# Editing a nanobody against a DUF5659 protein

The target is a DUF5659 domain-containing protein from Candidatus Roizmanbacteria, possibly a single domain of it: MENTYRTKDLASAAMLIVKGHPMLQMEREAEICFFIFSSEQECERLSDQFFFGEVLVNARDYYEAMNRLKNKIFSYISYGKSHENTHIKQ

The binder is a 124-residue nanobody (VHH), starting from: QVQLVESGGGLVQPGGSLRLSCAASGFTLSDYWMGWFRQDPGKEREFVAALPPGGGGPAYADSVKGRFTISRDNAKNTLYLQMNNPKPEDTAVYYCARVDFSAGRDSDPFKAYWGQGTQVTVSS

Predicted complex (target, then binder):
Amino acid sequence: MENTYRTKDLASAAMLIVKGHPMLQMEREAEICFFIFSSEQECERLSDQFFFGEVLVNARDYYEAMNRLKNKIFSYISYGKSHENTHIKQ
Amino acid sequence: QVQLVESGGGLVQPGGSLRLSCAASGFTLSDYWMGWFRQDPGKEREFVAALPPGGGGPAYADSVKGRFTISRDNAKNTLYLQMNNPKPEDTAVYYCARVDFSAGRDSDPFKAYWGQGTQVTVSS
Repeated sequence: MENTYRTKDLASAAMLIVKGHPMLQMEREAEICFFIFSSEQECERLSDQFFFGEVLVNARDYYEAMNRLKNKIFSYISYGKSHENTHIKQ
Repeated sequence: QVQLVESGGGLVQPGGSLRLSCAASGFTLSDYWMGWFRQDPGKEREFVAALPPGGGGPAYADSVKGRFTISRDNAKNTLYLQMNNPKPEDTAVYYCARVDFSAGRDSDPFKAYWGQGTQVTVSS
């Protein structure tokens, strides 16, 4: 079982996608939506670097990743209840 | 206050067409991510279509792709769902939504504002 990184931060999630870490799934826990990635230590390190302004990404790629993420969240909204261990398409 | 009022629901025959409207007030509709959702009794709401602000293109659930079209009229501040070739499984209450997105480690990533819904019934 691979360790996963989870975050509720849209900006970090979009940055991770641009850096080549595809989102595995979305999960809702106690009414909070989380974005789940593999490679826990690498994604955590990148997210911390991003928080401190130490990550550069192509602006167009980031914009497109953010829009795709927002589109995917629309599919997830249909579960606006308690956490499920199933993927967002449920 | 953000208000969304759906209308245009009713009974439609399979293979016919129906256009749903969502009148928005309290905000400029074209500045926000908007969507249509639907719900069968006793089930969770299901995504139907999304329309981003500005010039971005719409997205659709696979079950409606090619049959339904989301659009907006900025002058009327109104969102539409054109339902062509509806099927009995499209029977549901349809909801308009505005979805606000937030970034940041301490923010929830989205918040939705819902209308009251409009019933669409596709006869068999």

Numbering runs sequentially along each chain, rather than by an antibody scheme. Every structure and binding effect here is computed, not measured.

The site has a helical face carrying target K70, I73 and F74, with I77 just beyond. The nanobody covers it with W33 from CDR1, A50 from CDR2, framework aromatics and part of CDR3. That loop also reaches target residues K8 to A11, the strand bearing C33, and D48.

## 1. A50L and S102D

This pair is expected to reduce affinity sharply. Binder A50 rests against target F74 and S102 grazes target L10, but the edited nanobody has no reliably predicted placement. Leucine may crowd F74, though the new negative charge could also be responsible.

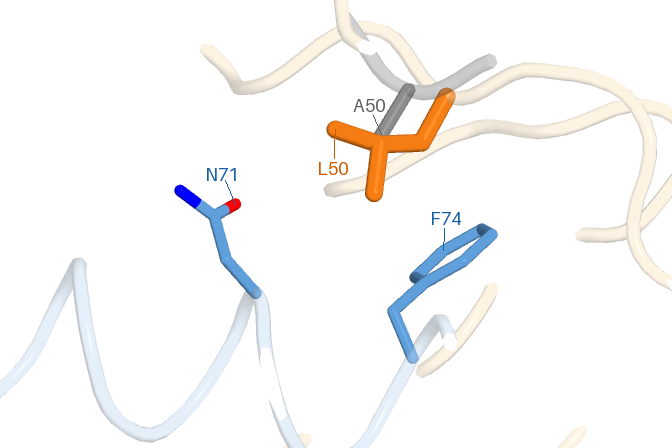
A50L near target N71 and F74, with the old side chain gray, the new one orange and target residues blue. Only one of the repeated predictions is pictured each time, with dashes for its possible hydrogen bonds; the description keeps to bonds found in a majority of the models.

## 2. D106N and S107T

The modelled interaction is essentially unchanged. Both CDR3 positions only brush target K8, before and after, so the aspartate's charge seems to matter little. The parent sequence stays.

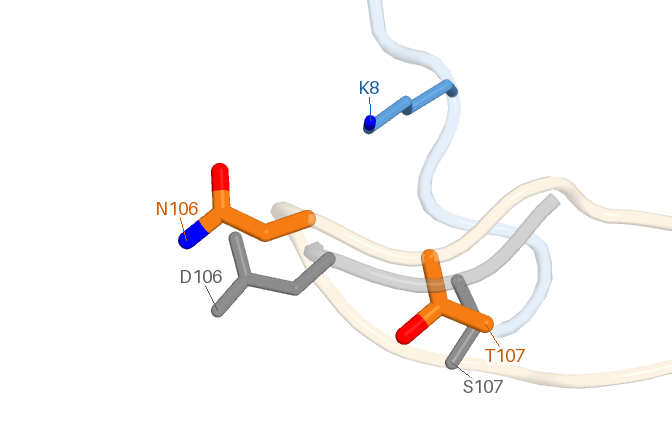
D106N and S107T beside target K8.

## 3. M34N and A103F

These edits are inferior by the score. Phenylalanine keeps alanine's contact with target A11 and adds target L10 and M66, while CDR1 position 34 remains marginal to target F74. Methionine there usually fills the nanobody's core, so a polar replacement could outweigh the added packing.

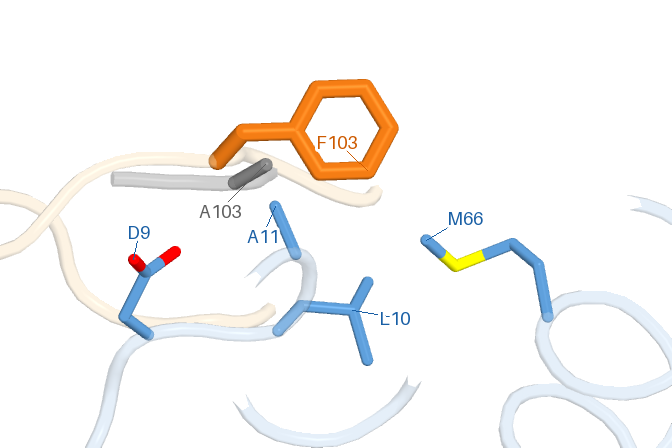
A103F with target D9, L10, A11 and M66.

## 4. S102K and P109I

The modelled interaction gets weaker. Isoleucine adds target L10 and I73 to proline's contacts with C33 and F35, while lysine stays peripheral. Elsewhere, binder A103 leaves target A11, F110 leaves target C33, and R105 loses its hydrogen bond to the target S47 backbone, suggesting that CDR3 sits less well.

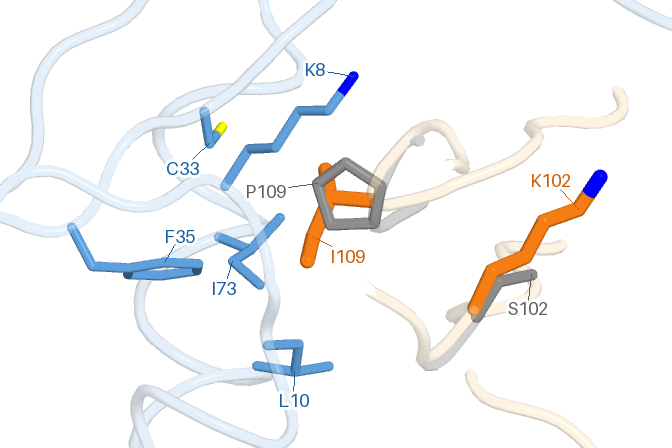
P109I and S102K with target K8, L10, C33, F35 and I73.

## 5. D108M

D108M is expected to reduce affinity. The CDR3 aspartate hardly meets target K8 and I32, whereas methionine lies against target E31 and I32. Closer contact does not explain the loss; perhaps aspartate helps shape the loop.

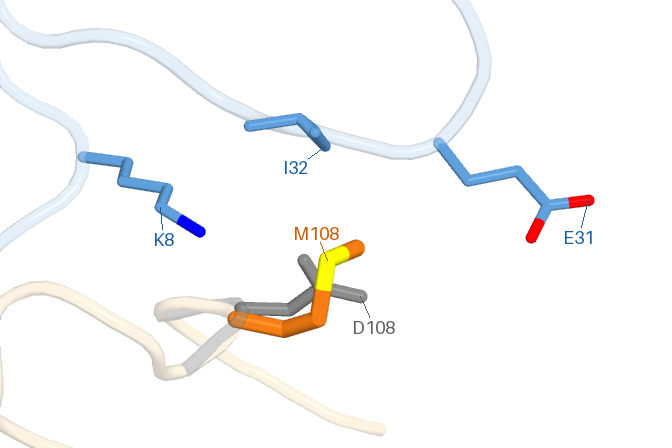
D108M near target K8, E31 and I32.

## 6. A103S and D106E

By the score, this combination is inferior. Serine still touches target A11 and adds a hydrogen bond to its backbone, glutamate remains at the fringe of target K8, and binder F110 loses target C33. The new bond may not repay the cost of taking a hydroxyl out of water.

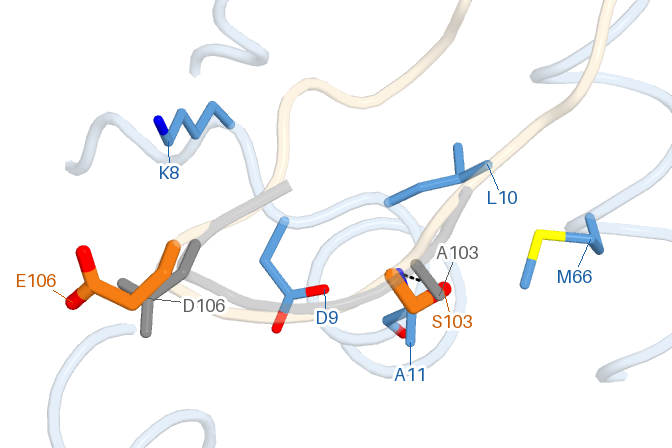
A103S and D106E with target K8, D9, L10, A11 and M66.

## 7. D108R and F110Y

The modelled interaction gets much weaker, with no dependable bound arrangement. In the parent sequence, F110 lies against target C33, I73 and I77, and D108 skirts target K8 and I32. Reversing a charge near that lysine could be unfavorable, but this trial cannot separate the edits.

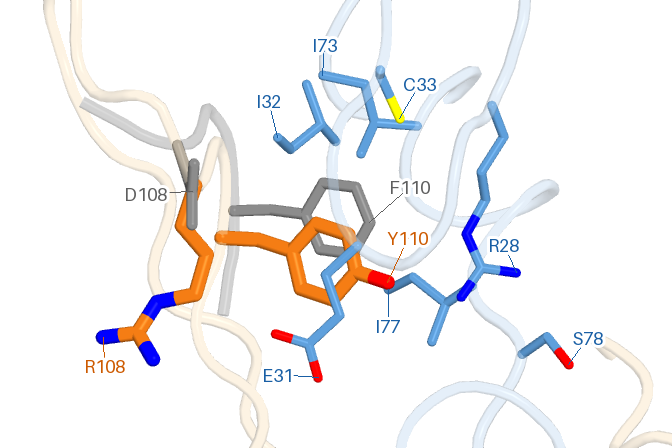
F110Y and D108R with target R28, E31, I32, C33, I73 and I77.

## 8. P109Q

P109Q is expected to enhance affinity. Proline packs against target C33 and F35; glutamine packs against C33 and I73 and hydrogen bonds to the target backbone at K8 and C33. The backbone of binder S107 also bonds to target K8, although binder F110 loses target C33.

Glutamine's amide can both donate and accept hydrogen bonds, which plausibly suits this spot in a way proline and isoleucine cannot. P109Q joins the parent sequence.

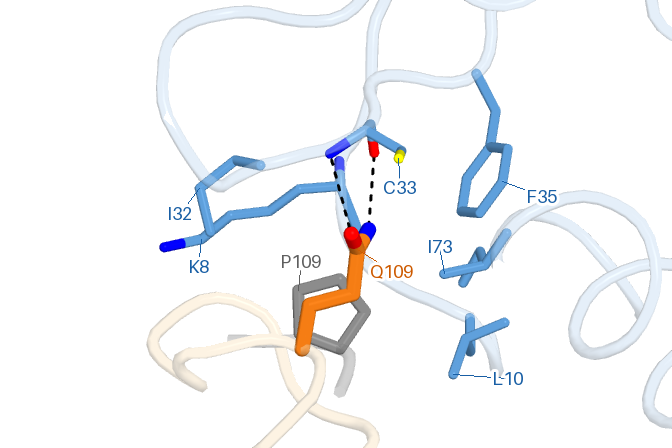
P109Q among target K8, L10, I32, C33, F35 and I73.

## 9. F101Y

F101Y is on a par with the parent sequence by the score. The CDR3 ring keeps target L10, K70 and I73, but trades packing on F74 for a hydrogen bond to the K70 backbone. Binder R45 also gains a backbone bond with target Y79. Gains and losses seem to cancel, and phenylalanine stays.

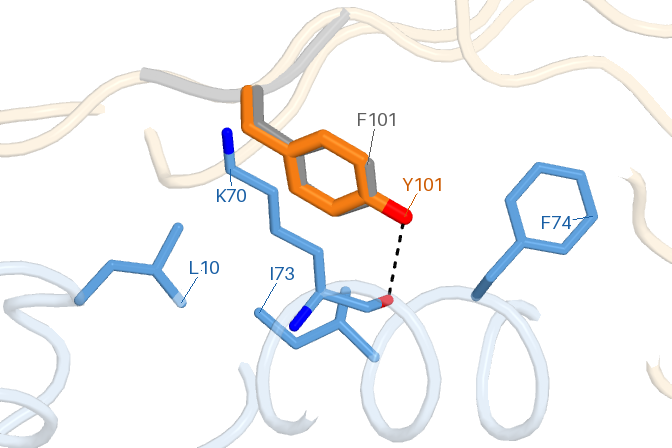
F101Y with target L10, K70, I73 and F74.

## 10. W33F and Y113I

A large reduction in affinity is expected from this pair. Tryptophan spans target N67, K70, N71 and F74, while the smaller phenylalanine reaches only K70 and F74. CDR3 position 113 has no stable target contact either way. Lost helix coverage is a likely cause, though Y113 could support the nanobody itself.

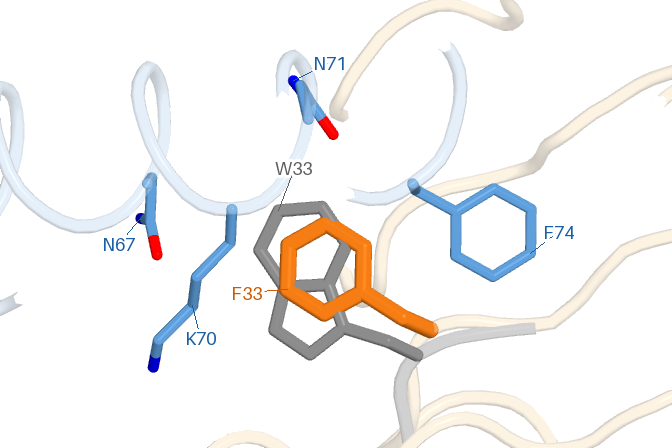
W33F against target N67, K70, N71 and F74.

## 11. A50V and R98S

Here the modelled interaction gets weaker. Valine touches target N71 as well as F74, position 98 stays off the target, and the nanobody shifts. Binder W33 swaps packing for a hydrogen bond with target N71, and binder F37 gains target S75 and S78. Binder F101, however, loses target L10 and F74, which may be the costlier change.

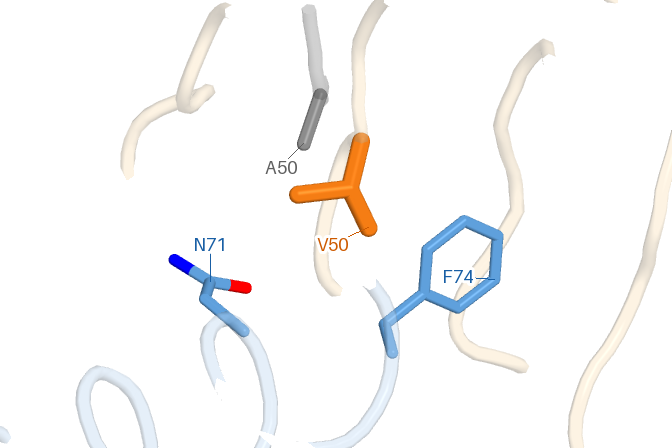
A50V beside target N71 and F74.

## 12. D100S and S102Y

The result is inferior by the score. Position 100 makes no lasting target contact, and tyrosine at 102 only skims target L10, as serine does. The contacts leave this decline unexplained.

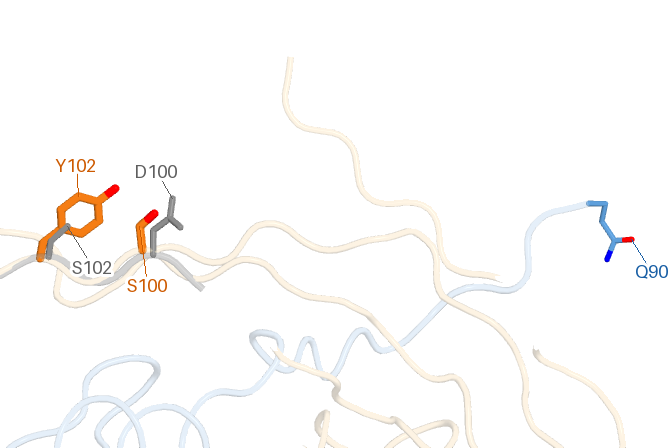
S102Y and D100S with target Q90.

## 13. R98K and D100N

These conservative edits are expected to reduce affinity. Neither position engages the target steadily, before or after, though binder F110 picks up target E31. The original residues may help organize the base of CDR3.

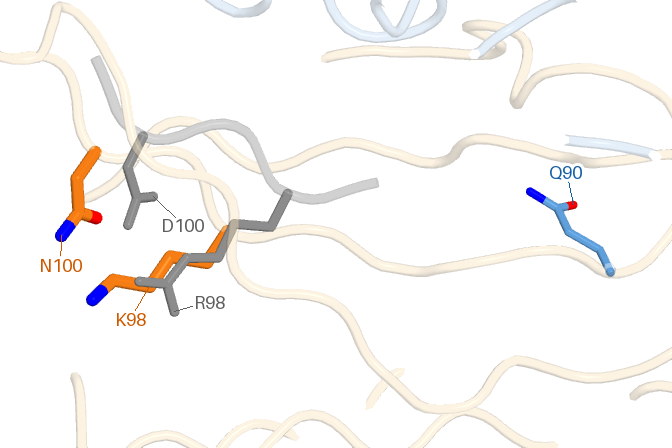
R98K and D100N with target Q90.

## 14. A50P and A103V

With this pair, the modelled interaction gets stronger. Proline keeps alanine's contact with target F74. A103 only grazes target D9, L10 and A11 in the current parent sequence, whereas valine packs against A11. A modestly larger nonpolar group may fit better there, and proline may stiffen CDR2, but neither is tested alone. Both are carried forward.

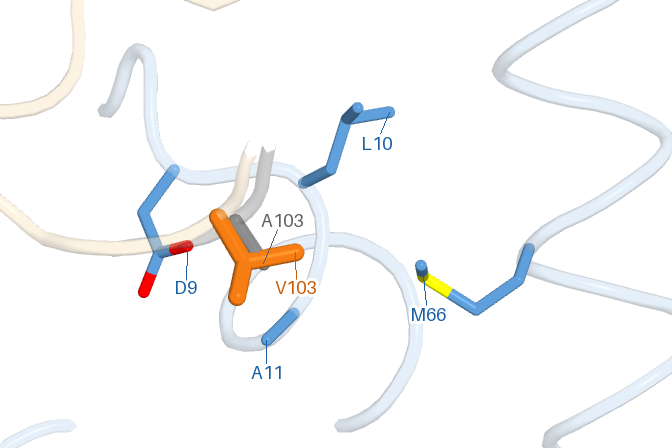
A103V with target D9, L10, A11 and M66.

## 15. V99R and F110H

This design is far inferior by the score. Arginine keeps valine's contacts with target F74 and I77, but brings charge to a hydrophobic patch. Histidine hydrogen bonds to the target E31 backbone while giving up phenylalanine's packing on I73 and I77. Binder R45 also loses its packing on target Y79. Either edit could undermine the nonpolar center of the interface.

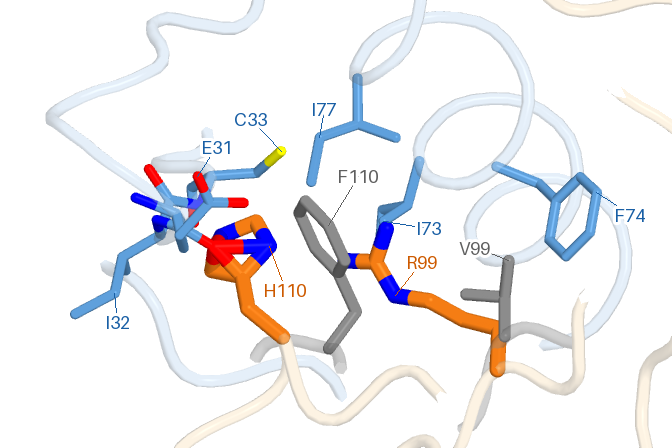
F110H and V99R with target E31, I32, C33, I73, F74 and I77.

## 16. F110Y and A112V

Together, these edits are expected to enhance affinity. Tyrosine bonds to the target E31 backbone, as histidine does, while preserving the packing on I73 and I77. Position 112 stays peripheral, brushing target I77 and N85 instead of E84.

The contacts point to tyrosine, without isolating its effect. They also cast suspicion on D108R in trial 7, although the parent sequence differs. Both edits are kept.

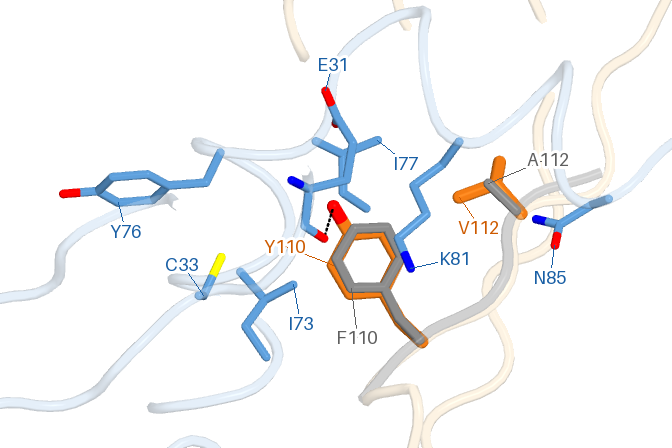
F110Y and A112V with target E31, C33, I73, I77 and N85.

## 17. V103F and G104Y

The modelled interaction becomes far weaker. Phenylalanine only grazes target D9 and A11, losing valine's packing, and the backbone hydrogen bond from position 104 to target D9 disappears. Binder Q109 also loses target I32. This stretch of CDR3 may lack room for the rings, or need glycine's flexibility.

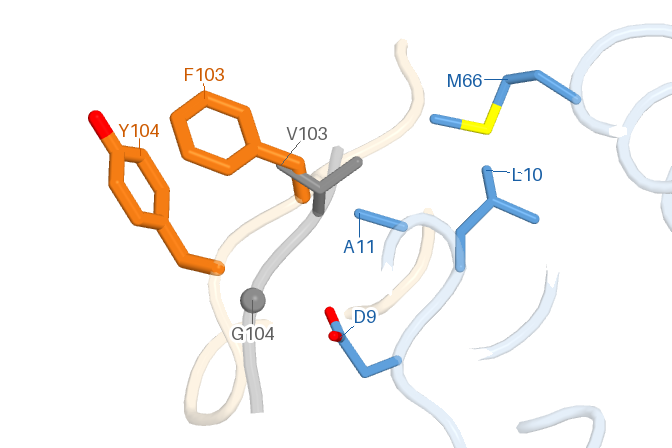
V103F and G104Y near target D9, L10, A11 and M66.

## What this target wants

The best design comes from trial 16 and carries A50P, A103V, P109Q, F110Y and A112V. It is far superior to the start by the score, with a confidently predicted interface.

Its sequence is: QVQLVESGGGLVQPGGSLRLSCAASGFTLSDYWMGWFRQDPGKEREFVAPLPPGGGGPAYADSVKGRFTISRDNAKNTLYLQMNNPKPEDTAVYYCARVDFSVGRDSDQYKVYWGQGTQVTVSS

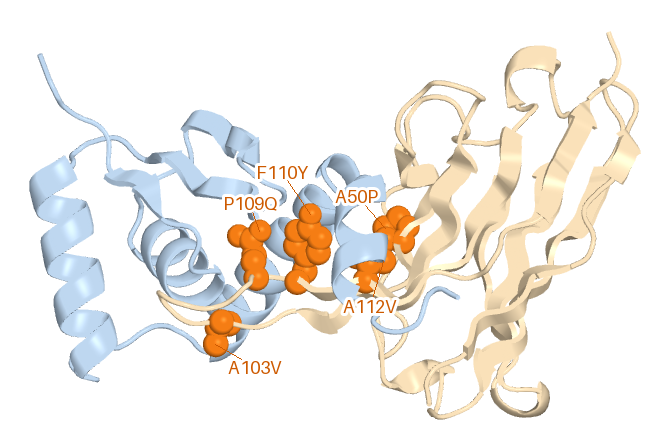
The final complex, with the target pale blue, the binder pale orange and side chains that differ from the start as orange spheres.

The predictions favor nonpolar cover over target I73, F74 and I77, supplied by binder W33, F37, F47, P50, V99, F101, Y110 and W114. They lean toward a broad ring at 33, a compact residue at 50 and valine at 99, with either phenylalanine or tyrosine at 101.

Around that patch, they favor hydrogen bonds that come with packing: binder Q109 to the target backbone at K8 and C33, and Y110 to that of E31. Only glutamine's benefit is shown in isolation. A small hydrophobic side chain at 103 suits target A11, beside binder G104 bonding to target D9. Binder R105, never edited, retains its salt bridge with target D48.

The predictions discourage replacing binder D108 with methionine or arginine and, with less certainty because those edits come in pairs, putting bulky rings at 103 and 104, charge at 99, or new residues at 98 and 100. Extra contacts alone do not ensure stronger predicted binding.